# Side-chain substitutions in a minibinder against Micromonospora flavin reductase

Target, flavin reductase from Micromonospora: MPKPSPHPDQPRPLAQPGRPAVTTHHPIKPDWTCGGCAGEWPCQTRRRELRAEYDRAPVSLALYLAAQLVDAAQDLAHVPAGHLHYRFLGGTR

Starting binder: SSDEEELLKLLRILAEKEKGKPHTPMERLLKLIRMYAKEKGIHDEDDEKEGIKEFLKDFLGFDDEEFEEEIDEHADYLLEEIKEYEKEEQQ

Computed backbone of the complex, before any changes:
Amino acid sequence: MPKPSPHPDQPRPLAQPGRPAVTTHHPIKPDWTCGGCAGEWPCQTRRRELRAEYDRAPVSLALYLAAQLVDAAQDLAHVPAGHLHYRFLGGTR
Amino acid sequence: SSDEEELLKLLRILAEKEKGKPHTPMERLLKLIRMYAKEKGIHDEDDEKEGIKEFLKDFLGFDDEEFEEEIDEHADYLLEEIKEYEKEEQQ
Repeated sequence: MPKPSPHPDQPRPLAQPGRPAVTTHHPIKPDWTCGGCAGEWPCQTRRRELRAEYDRAPVSLALYLAAQLVDAAQDLAHVPAGHLHYRFLGGTR
Repeated sequence: SSDEEELLKLLRILAEKEKGKPHTPMERLLKLIRMYAKEKGIHDEDDEKEGIKEFLKDFLGFDDEEFEEEIDEHADYLLEEIKEYEKEEQQ
């Protein structure tokens, strides 16, 4: 349930951080692998889930993934920032 | 672009500064936005919203005219979040 909007009639609020309780495809830190499929997070399954969750809210989805990217940059210090940027944000348009 | 390259450099700087700190991912994103606005020389309160909009366009790639209204709404929201975050951090 979203909490950021005090007025139910307002435009769609910024999306909350993901749904940690409803997906097995969460990031396993500090390697940032997917808990559901063991590939890199975000995995294809998680991307599909997030697109459905943030339907018609591409800026909100991108902000959520950008926050994760900033967090991941701390753990993945040896990965070039441009590679991380593409990994997290390359599919959000 | 040189703006995207600048943002990626700021991301690396922030990642080093924030290592081990107990901030949330959203709080760190707000810090990145603030760093970008300062880098662009946007310090006046009247221009803070424009700095946020430039961040959204440059970092997230929403520079098409069809996103302008959505960018404007999110910039208003982020401006308020940054003000609240900075008020709490400085106390």

Every structure and outcome here reflects a computational prediction, not a laboratory measurement.

## Binder helix 3 and the adjoining loop

Round 1 tested p.Phe62Met, and predicted binding moved upward relative to the starting design. In the binder's loop after helix 3, Phe62 had rested against target Pro58, Val59 and Ala62. Methionine kept those partners and also reached target Thr92 and Arg93, suggesting that a flexible nonpolar chain fitted this surface better than a rigid ring. The variant became the current lead.

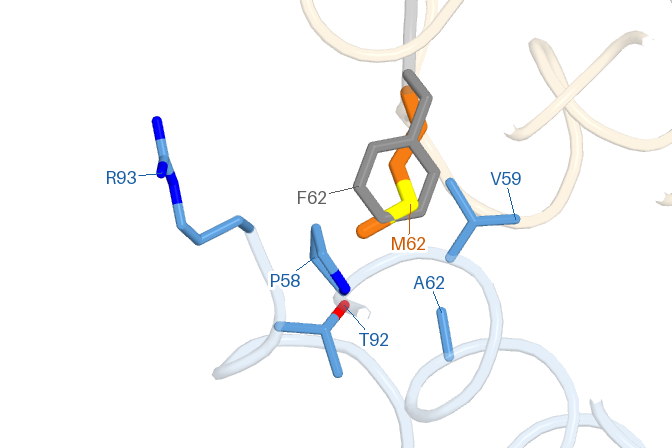
The p.Phe62Met site beside target Pro58, Val59, Ala62, Thr92 and Arg93, with the old side chain gray, the new one orange and target residues blue. Here and below, any dashes link polar atoms that lie close in one sampled model; the text counts only contacts that most of the models share.

In round 2, grafting p.Phe59Val onto the current lead loosened its predicted grip. From binder helix 3, Phe59 had lain against target Ala66, Leu69 and His85. Valine preserved the backbone hydrogen bond to His85 but lost the side-chain packing, probably because it was too short to span the site. Phenylalanine stayed.

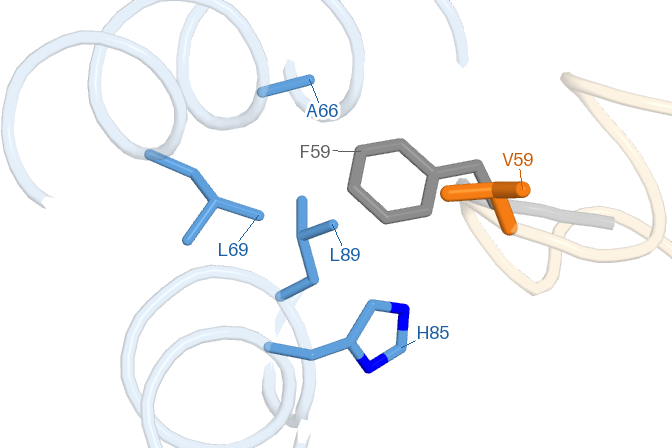
The p.Phe59Val site with target Ala66, Leu69, His85 and Leu89.

## Binder helices 1 and 4 and the first loop

Round 3 introduced p.Glu4Leu + p.His74Arg, a predicted improvement for binding. On binder helix 1, Glu4 had only grazed target His85, whereas leucine settled against it. On helix 4, Arg74 kept the histidine's packing with target Val59, Ser60 and Leu63 but gave up hydrogen bonds to Ser60 and the Ala15 backbone. The added nonpolar contact may have helped, although neither substitution was tested alone. Both entered the current lead.

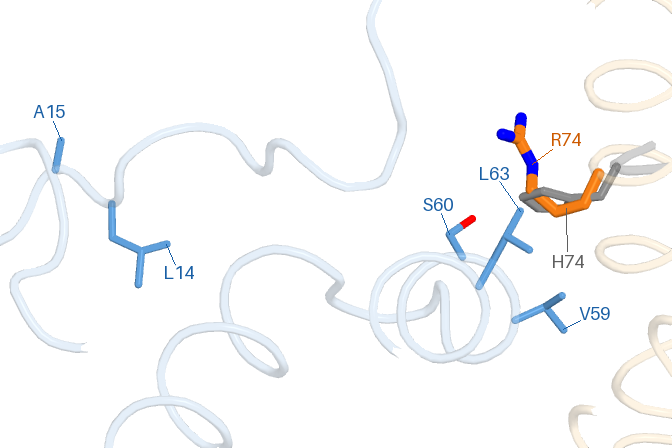
The p.His74Arg site with target Leu14, Ala15, Val59, Ser60 and Leu63.

With p.Arg12Gln + p.Asp58Val + p.Phe67Tyr in round 4, the binder was predicted to grip better. On helix 1, Arg12 had touched target Ala77 and hydrogen-bonded to the backbone of Ala73, Leu76 and Val79; glutamine leaned on target Ala81 instead. Binder position 58 had no steady target contact before or after, and Tyr67 on helix 4 kept the old ring's partners, target Pro58 and Val59. Elsewhere, binder Gly20 replaced Glu18 in making a backbone hydrogen bond to target Gln74. These contacts did not clearly explain the gain, and all three substitutions were carried forward together.

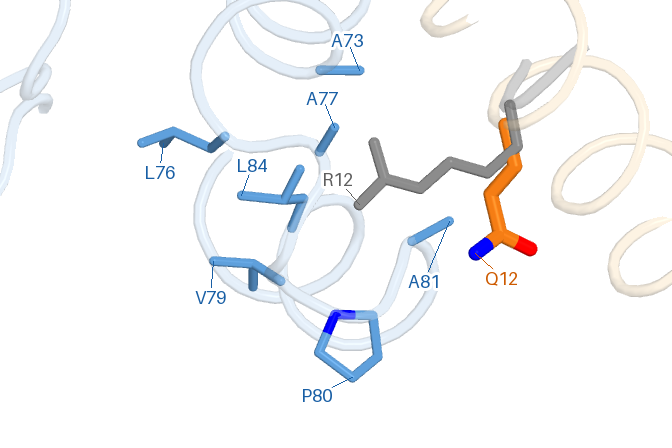
The p.Arg12Gln site with target residues including Ala73, Leu76, Ala77, Val79 and Ala81.

After p.Lys19Gln in round 5, modelled binding moved neither up nor down. Lys19, in the binder's first loop, had rested on target Gln74, while glutamine merely brushed Gln74 and Ala77. The neighboring Gly20 hydrogen bond also disappeared, suggesting that neither interaction mattered much. The current lead was retained.

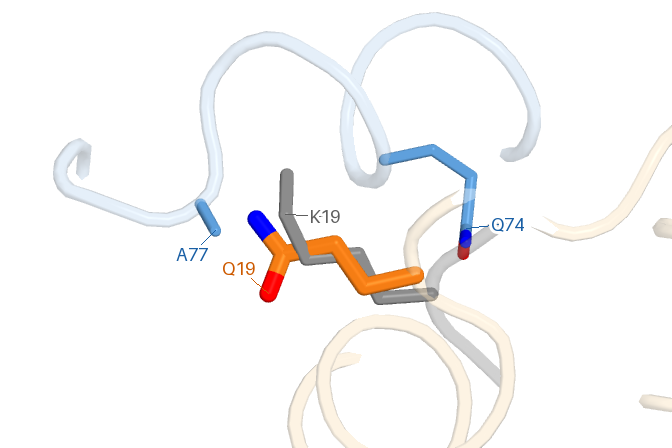
The p.Lys19Gln site with target Gln74 and Ala77.

Adding p.Leu11Val + p.Glu70Pro + p.Arg74Ile in round 6 left the predicted grip essentially unchanged. On binder helix 1, shortening Leu11 traded target Leu69, Val70 and Ala73 for Ala81. On helix 4, Glu70 had hydrogen-bonded to target Val59 and Ser60, but Pro70 and Ile74 each retained only packing with Val59. Binder Leu8 and Leu29 gained contacts with target Gly82 and Ala66, respectively, though the contacts did not fully explain why so many losses were tolerated. None of the substitutions was kept.

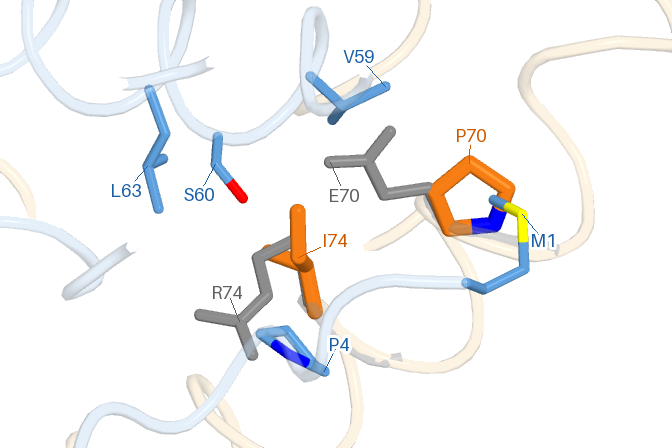
The p.Glu70Pro + p.Arg74Ile sites with target residues including Val59, Ser60 and Leu63, with the old binder overlaid on the new pose.

## The middle of the interface

Round 7 brought in p.Phe59Asp, a large setback for predicted binding. In the current lead, binder Phe59 nestled among target Ala66, Leu69, Val70, His85 and Leu89. Aspartate, like valine earlier, kept only the backbone hydrogen bond to His85. Its greater penalty probably reflected the cost of placing a charge in largely nonpolar surroundings, on top of losing the ring. It was discarded.

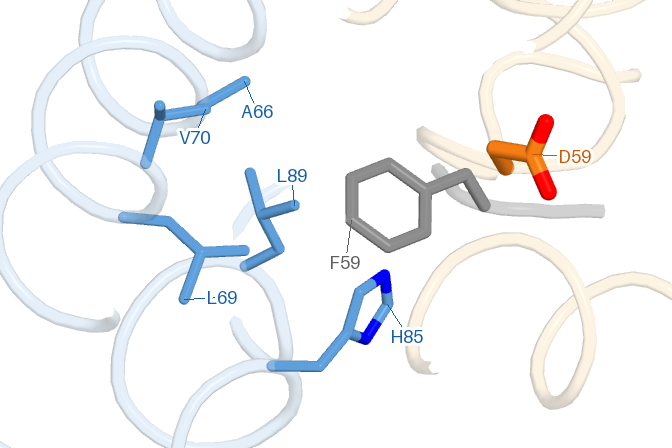
The p.Phe59Asp site with target Ala66, Leu69, Val70, His85 and Leu89.

With p.Met62Tyr + p.Leu78Tyr in round 8, the binder gripped far worse in the model. Binder Tyr62 exchanged methionine's packing against target Pro58 and Thr92 for hydrogen bonds to their backbones, and also touched Arg93. On helix 4, Tyr78 met target Leu63 just as leucine had, while binder Leu29 lost its contact with that residue. The bulkier rings may have fitted poorly, but the cost could not be assigned to either one. Both were dropped.

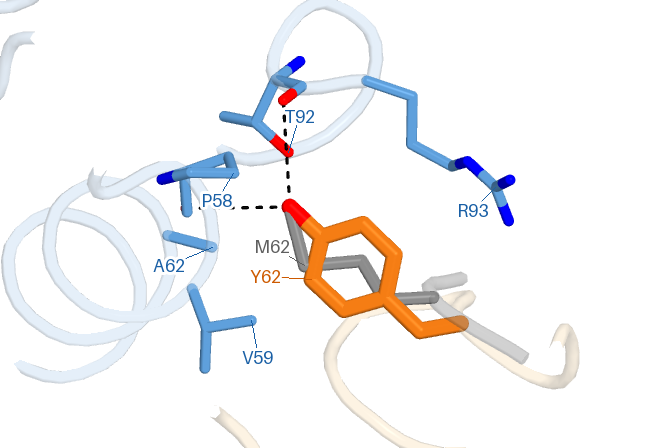
The p.Met62Tyr site with target Pro58, Val59, Ala62, Thr92 and Arg93.

Following p.Arg28Glu in round 9, computed binding stayed about level. From binder helix 2, Arg28 had formed a salt bridge with target Asp71. Glutamate lost it but still touched target Val70 and hydrogen-bonded to Gln74, while binder His23 gained hydrogen bonds to Asp71 and Gln74. The salt bridge therefore appeared dispensable, perhaps because the histidine compensated. The current lead kept arginine.

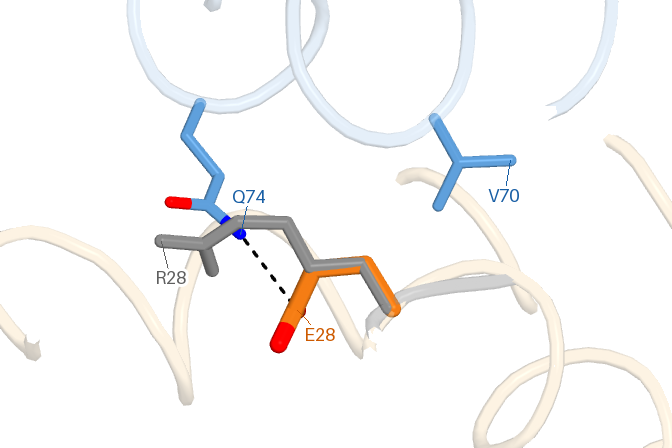
The p.Arg28Glu site with target Val70 and Gln74, with the old binder overlaid on the new pose.

In round 10, grafting p.Leu29Phe + p.Leu60Val onto the current lead greatly loosened its predicted grip. On binder helix 2, Phe29 kept target Leu63 but exchanged Ala67 for Ala66 and Val70, and nearby binder Pro25 also lost Ala67. On helix 3, Val60 still met target Ala62 but no longer reached Leu89. Crowding at one position, a gap at the other, or both could have been responsible. The leucines stayed.

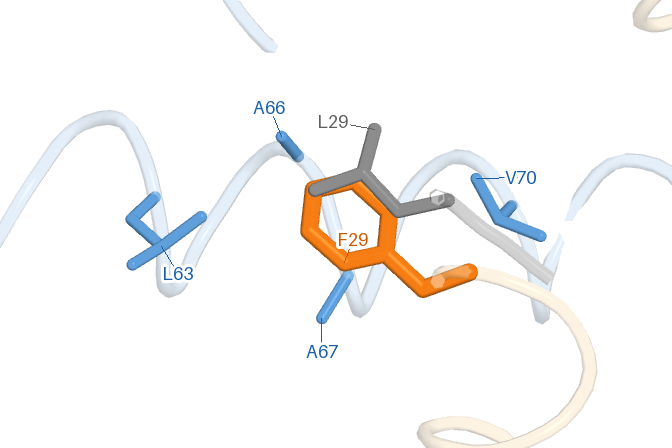
The p.Leu29Phe site with target Leu63, Ala66, Ala67 and Val70.

Round 11 introduced p.Met62Gln, a setback for modelled binding. In the binder loop, glutamine retained target Val59 and Ala62, lost Pro58, and replaced packing against Thr92 with a hydrogen bond to its backbone. Glutamine resembles methionine in length and flexibility, so the result suggested that nonpolar character mattered here as well. A buried amide must give up its bonds to water, and the new hydrogen bond may not have repaid that cost. Methionine was retained.

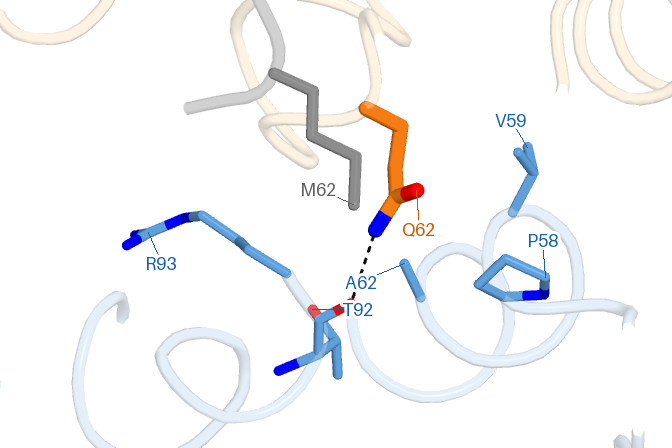
The p.Met62Gln site with target Pro58, Val59, Ala62, Thr92 and Arg93.

## Nonpolar contacts along the binder's helices

With p.Leu11Arg + p.Ala15Glu in round 12, the binder was predicted to grip far worse. On helix 1, Leu11 had covered target Leu69, Val70 and Ala73, with Ala15 also against Ala73. Arginine instead hydrogen-bonded to the target's Ala77 backbone, glutamate found no steady partner, and the binder shifted on the target. Val11 had lost the same leucine contacts in round 6 without an overall penalty, so bringing long, charged side chains to this nonpolar patch seemed the likelier cause. The pair was rejected.

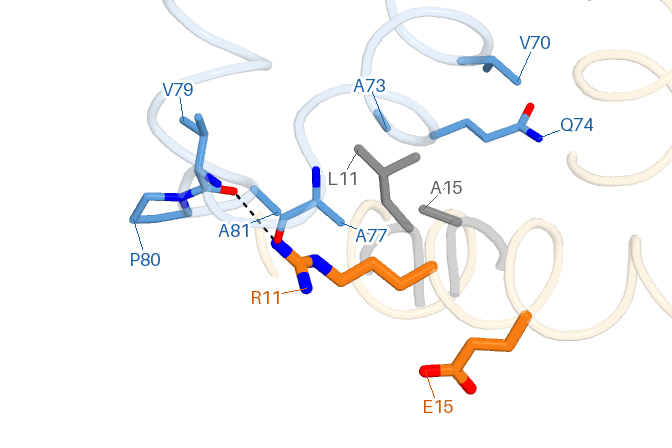
The p.Leu11Arg + p.Ala15Glu sites with target residues including Val70, Ala73, Gln74, Ala77 and Ala81.

After p.Leu8Glu + p.Ile71Met in round 13, predicted binding moved downward. On binder helix 1, Glu8 kept target Ala81 and gained Gly82 but lost the leucine's contact with His85. On helix 4, Met71 touched target Val59 as isoleucine had. Weaker packing around His85 was a plausible explanation, although the methionine could also have contributed. Neither was adopted.

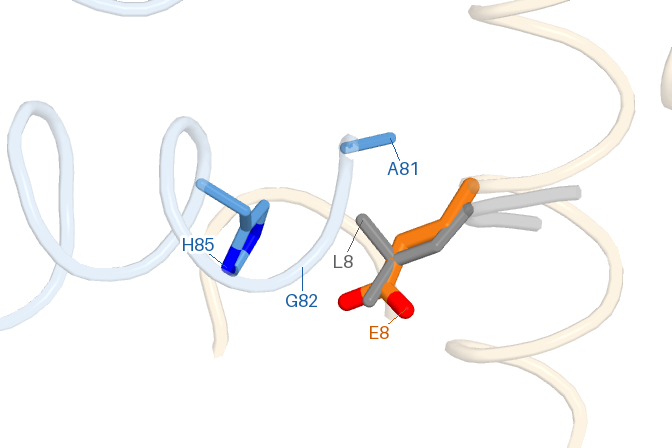
The p.Leu8Glu site with target Ala81, Gly82 and His85.

Placing p.Tyr67Glu on the current lead in round 14 loosened its modelled grip. The ring on binder helix 4 had covered target Pro58 and Val59, while glutamate reached only Val59. Phenylalanine had also covered both, suggesting that a broad aromatic face suited this nonpolar spot better than a carboxylate. Tyrosine stayed.

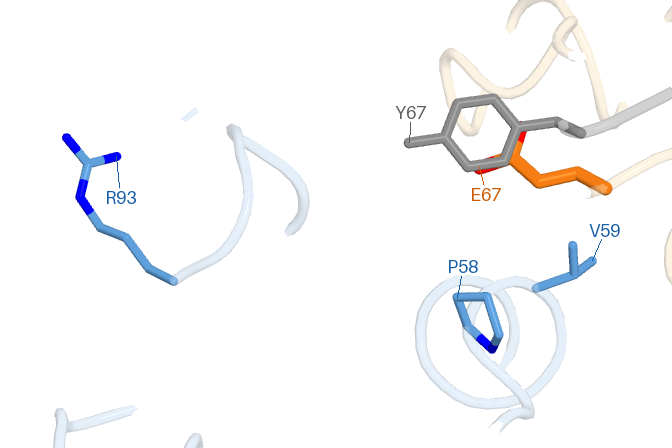
The p.Tyr67Glu site with target Pro58, Val59 and Arg93.

Round 15 introduced p.Leu60Ala, which the model treated as a setback for binding. From binder helix 3, Leu60 had bridged target Ala62 and Leu89; alanine only skimmed Ala62, Thr92 and Arg93. A new salt bridge between binder Asp64 and target Arg93 did not rescue the variant. Like valine earlier, alanine seemed too short to reach Leu89, and it was not kept.

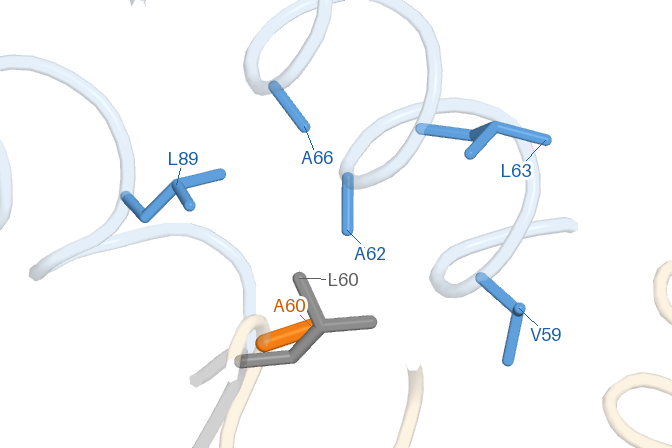
The p.Leu60Ala site with target Val59, Ala62, Leu63, Ala66 and Leu89.

With p.Leu78Pro in round 16, the binder's computed grip was far worse. Leu78 on helix 4 had leaned on target Leu63, whereas proline made no steady target contact. Proline also lacks the backbone amide hydrogen that a helix needs, so the large penalty may have combined lost packing with a disturbed helix. The current lead was unchanged.

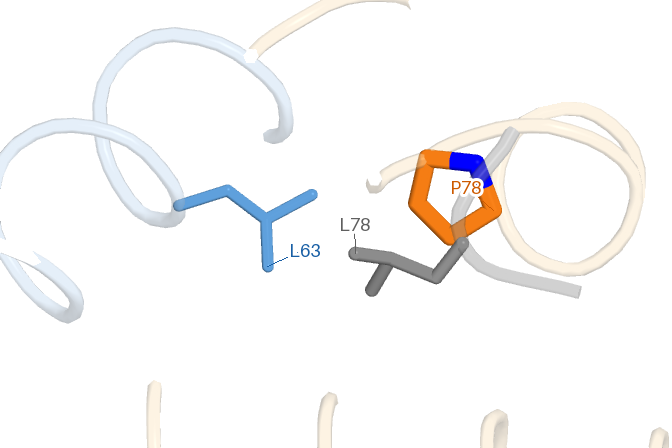
The p.Leu78Pro site with target Leu63, with the old binder overlaid on the new pose.

After p.Leu4Asn + p.Leu8Trp + p.Arg28Trp in round 17, modelled binding moved downward. On binder helix 1, Asn4 scarcely met target His85, and Trp8 exchanged His85 for Leu69 while keeping Ala81. Binder Leu11, Gln12 and Ala15 lost contacts too. On helix 2, Trp28 lay across target Val70, Asp71 and Gln74, with a hydrogen bond to Asp71 replacing the salt bridge. Since that bridge had seemed dispensable, poorer seating of helix 1 was a reasonable but unproven explanation. All three were discarded.

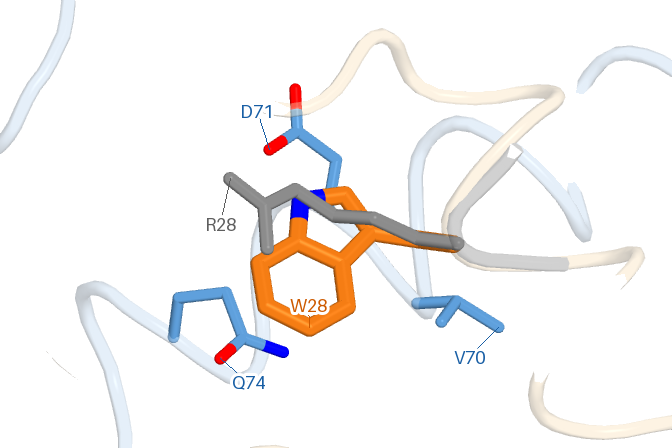
The p.Arg28Trp site with target Val70, Asp71 and Gln74, with the old binder overlaid on the new pose.

## The whole interface

The best design overall was the lead from round 4, carrying p.Glu4Leu + p.Arg12Gln + p.Asp58Val + p.Phe62Met + p.Phe67Tyr + p.His74Arg. It was predicted to bind far better than the starting design, and its interface was modelled with confidence.

Final binder: SSDLEELLKLLQILAEKEKGKPHTPMERLLKLIRMYAKEKGIHDEDDEKEGIKEFLKVFLGMDDEEYEEEIDERADYLLEEIKEYEKEEQQ

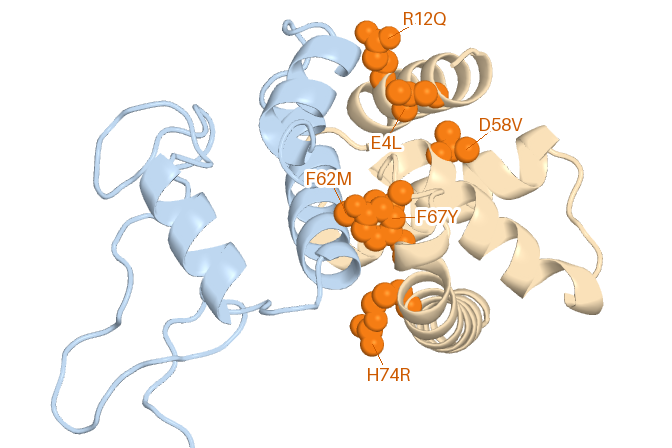
The whole final complex, with the target pale blue, the binder pale orange and the side chains that differ from the start shown as orange spheres.

The predictions favored close nonpolar packing along the target's helices, and single substitutions gave the clearest evidence. Binder position 59 did best with a large hydrophobic ring against target Ala66, Leu69, Val70, His85 and Leu89. Position 60 favored a leucine long enough to reach target Leu89, and position 62 a flexible, nonpolar methionine between target Pro58 and Thr92. An aromatic ring suited binder position 67, over target Pro58 and Val59, and a helix-compatible leucine suited position 78, against target Leu63.

Combined substitutions suggested, less firmly, keeping binder Leu4 and Leu8 against target His85, Leu29 against target Leu63 and Ala67, and uncharged residues at binder positions 11 and 15 near target Ala73. The polar contacts of binder Lys19, Gly20, Arg28 and Glu70 appeared more negotiable. The predictions argued against putting charges on the nonpolar patches, shortening the central side chains, placing proline at binder position 78, or trading snug packing for an extra hydrogen bond.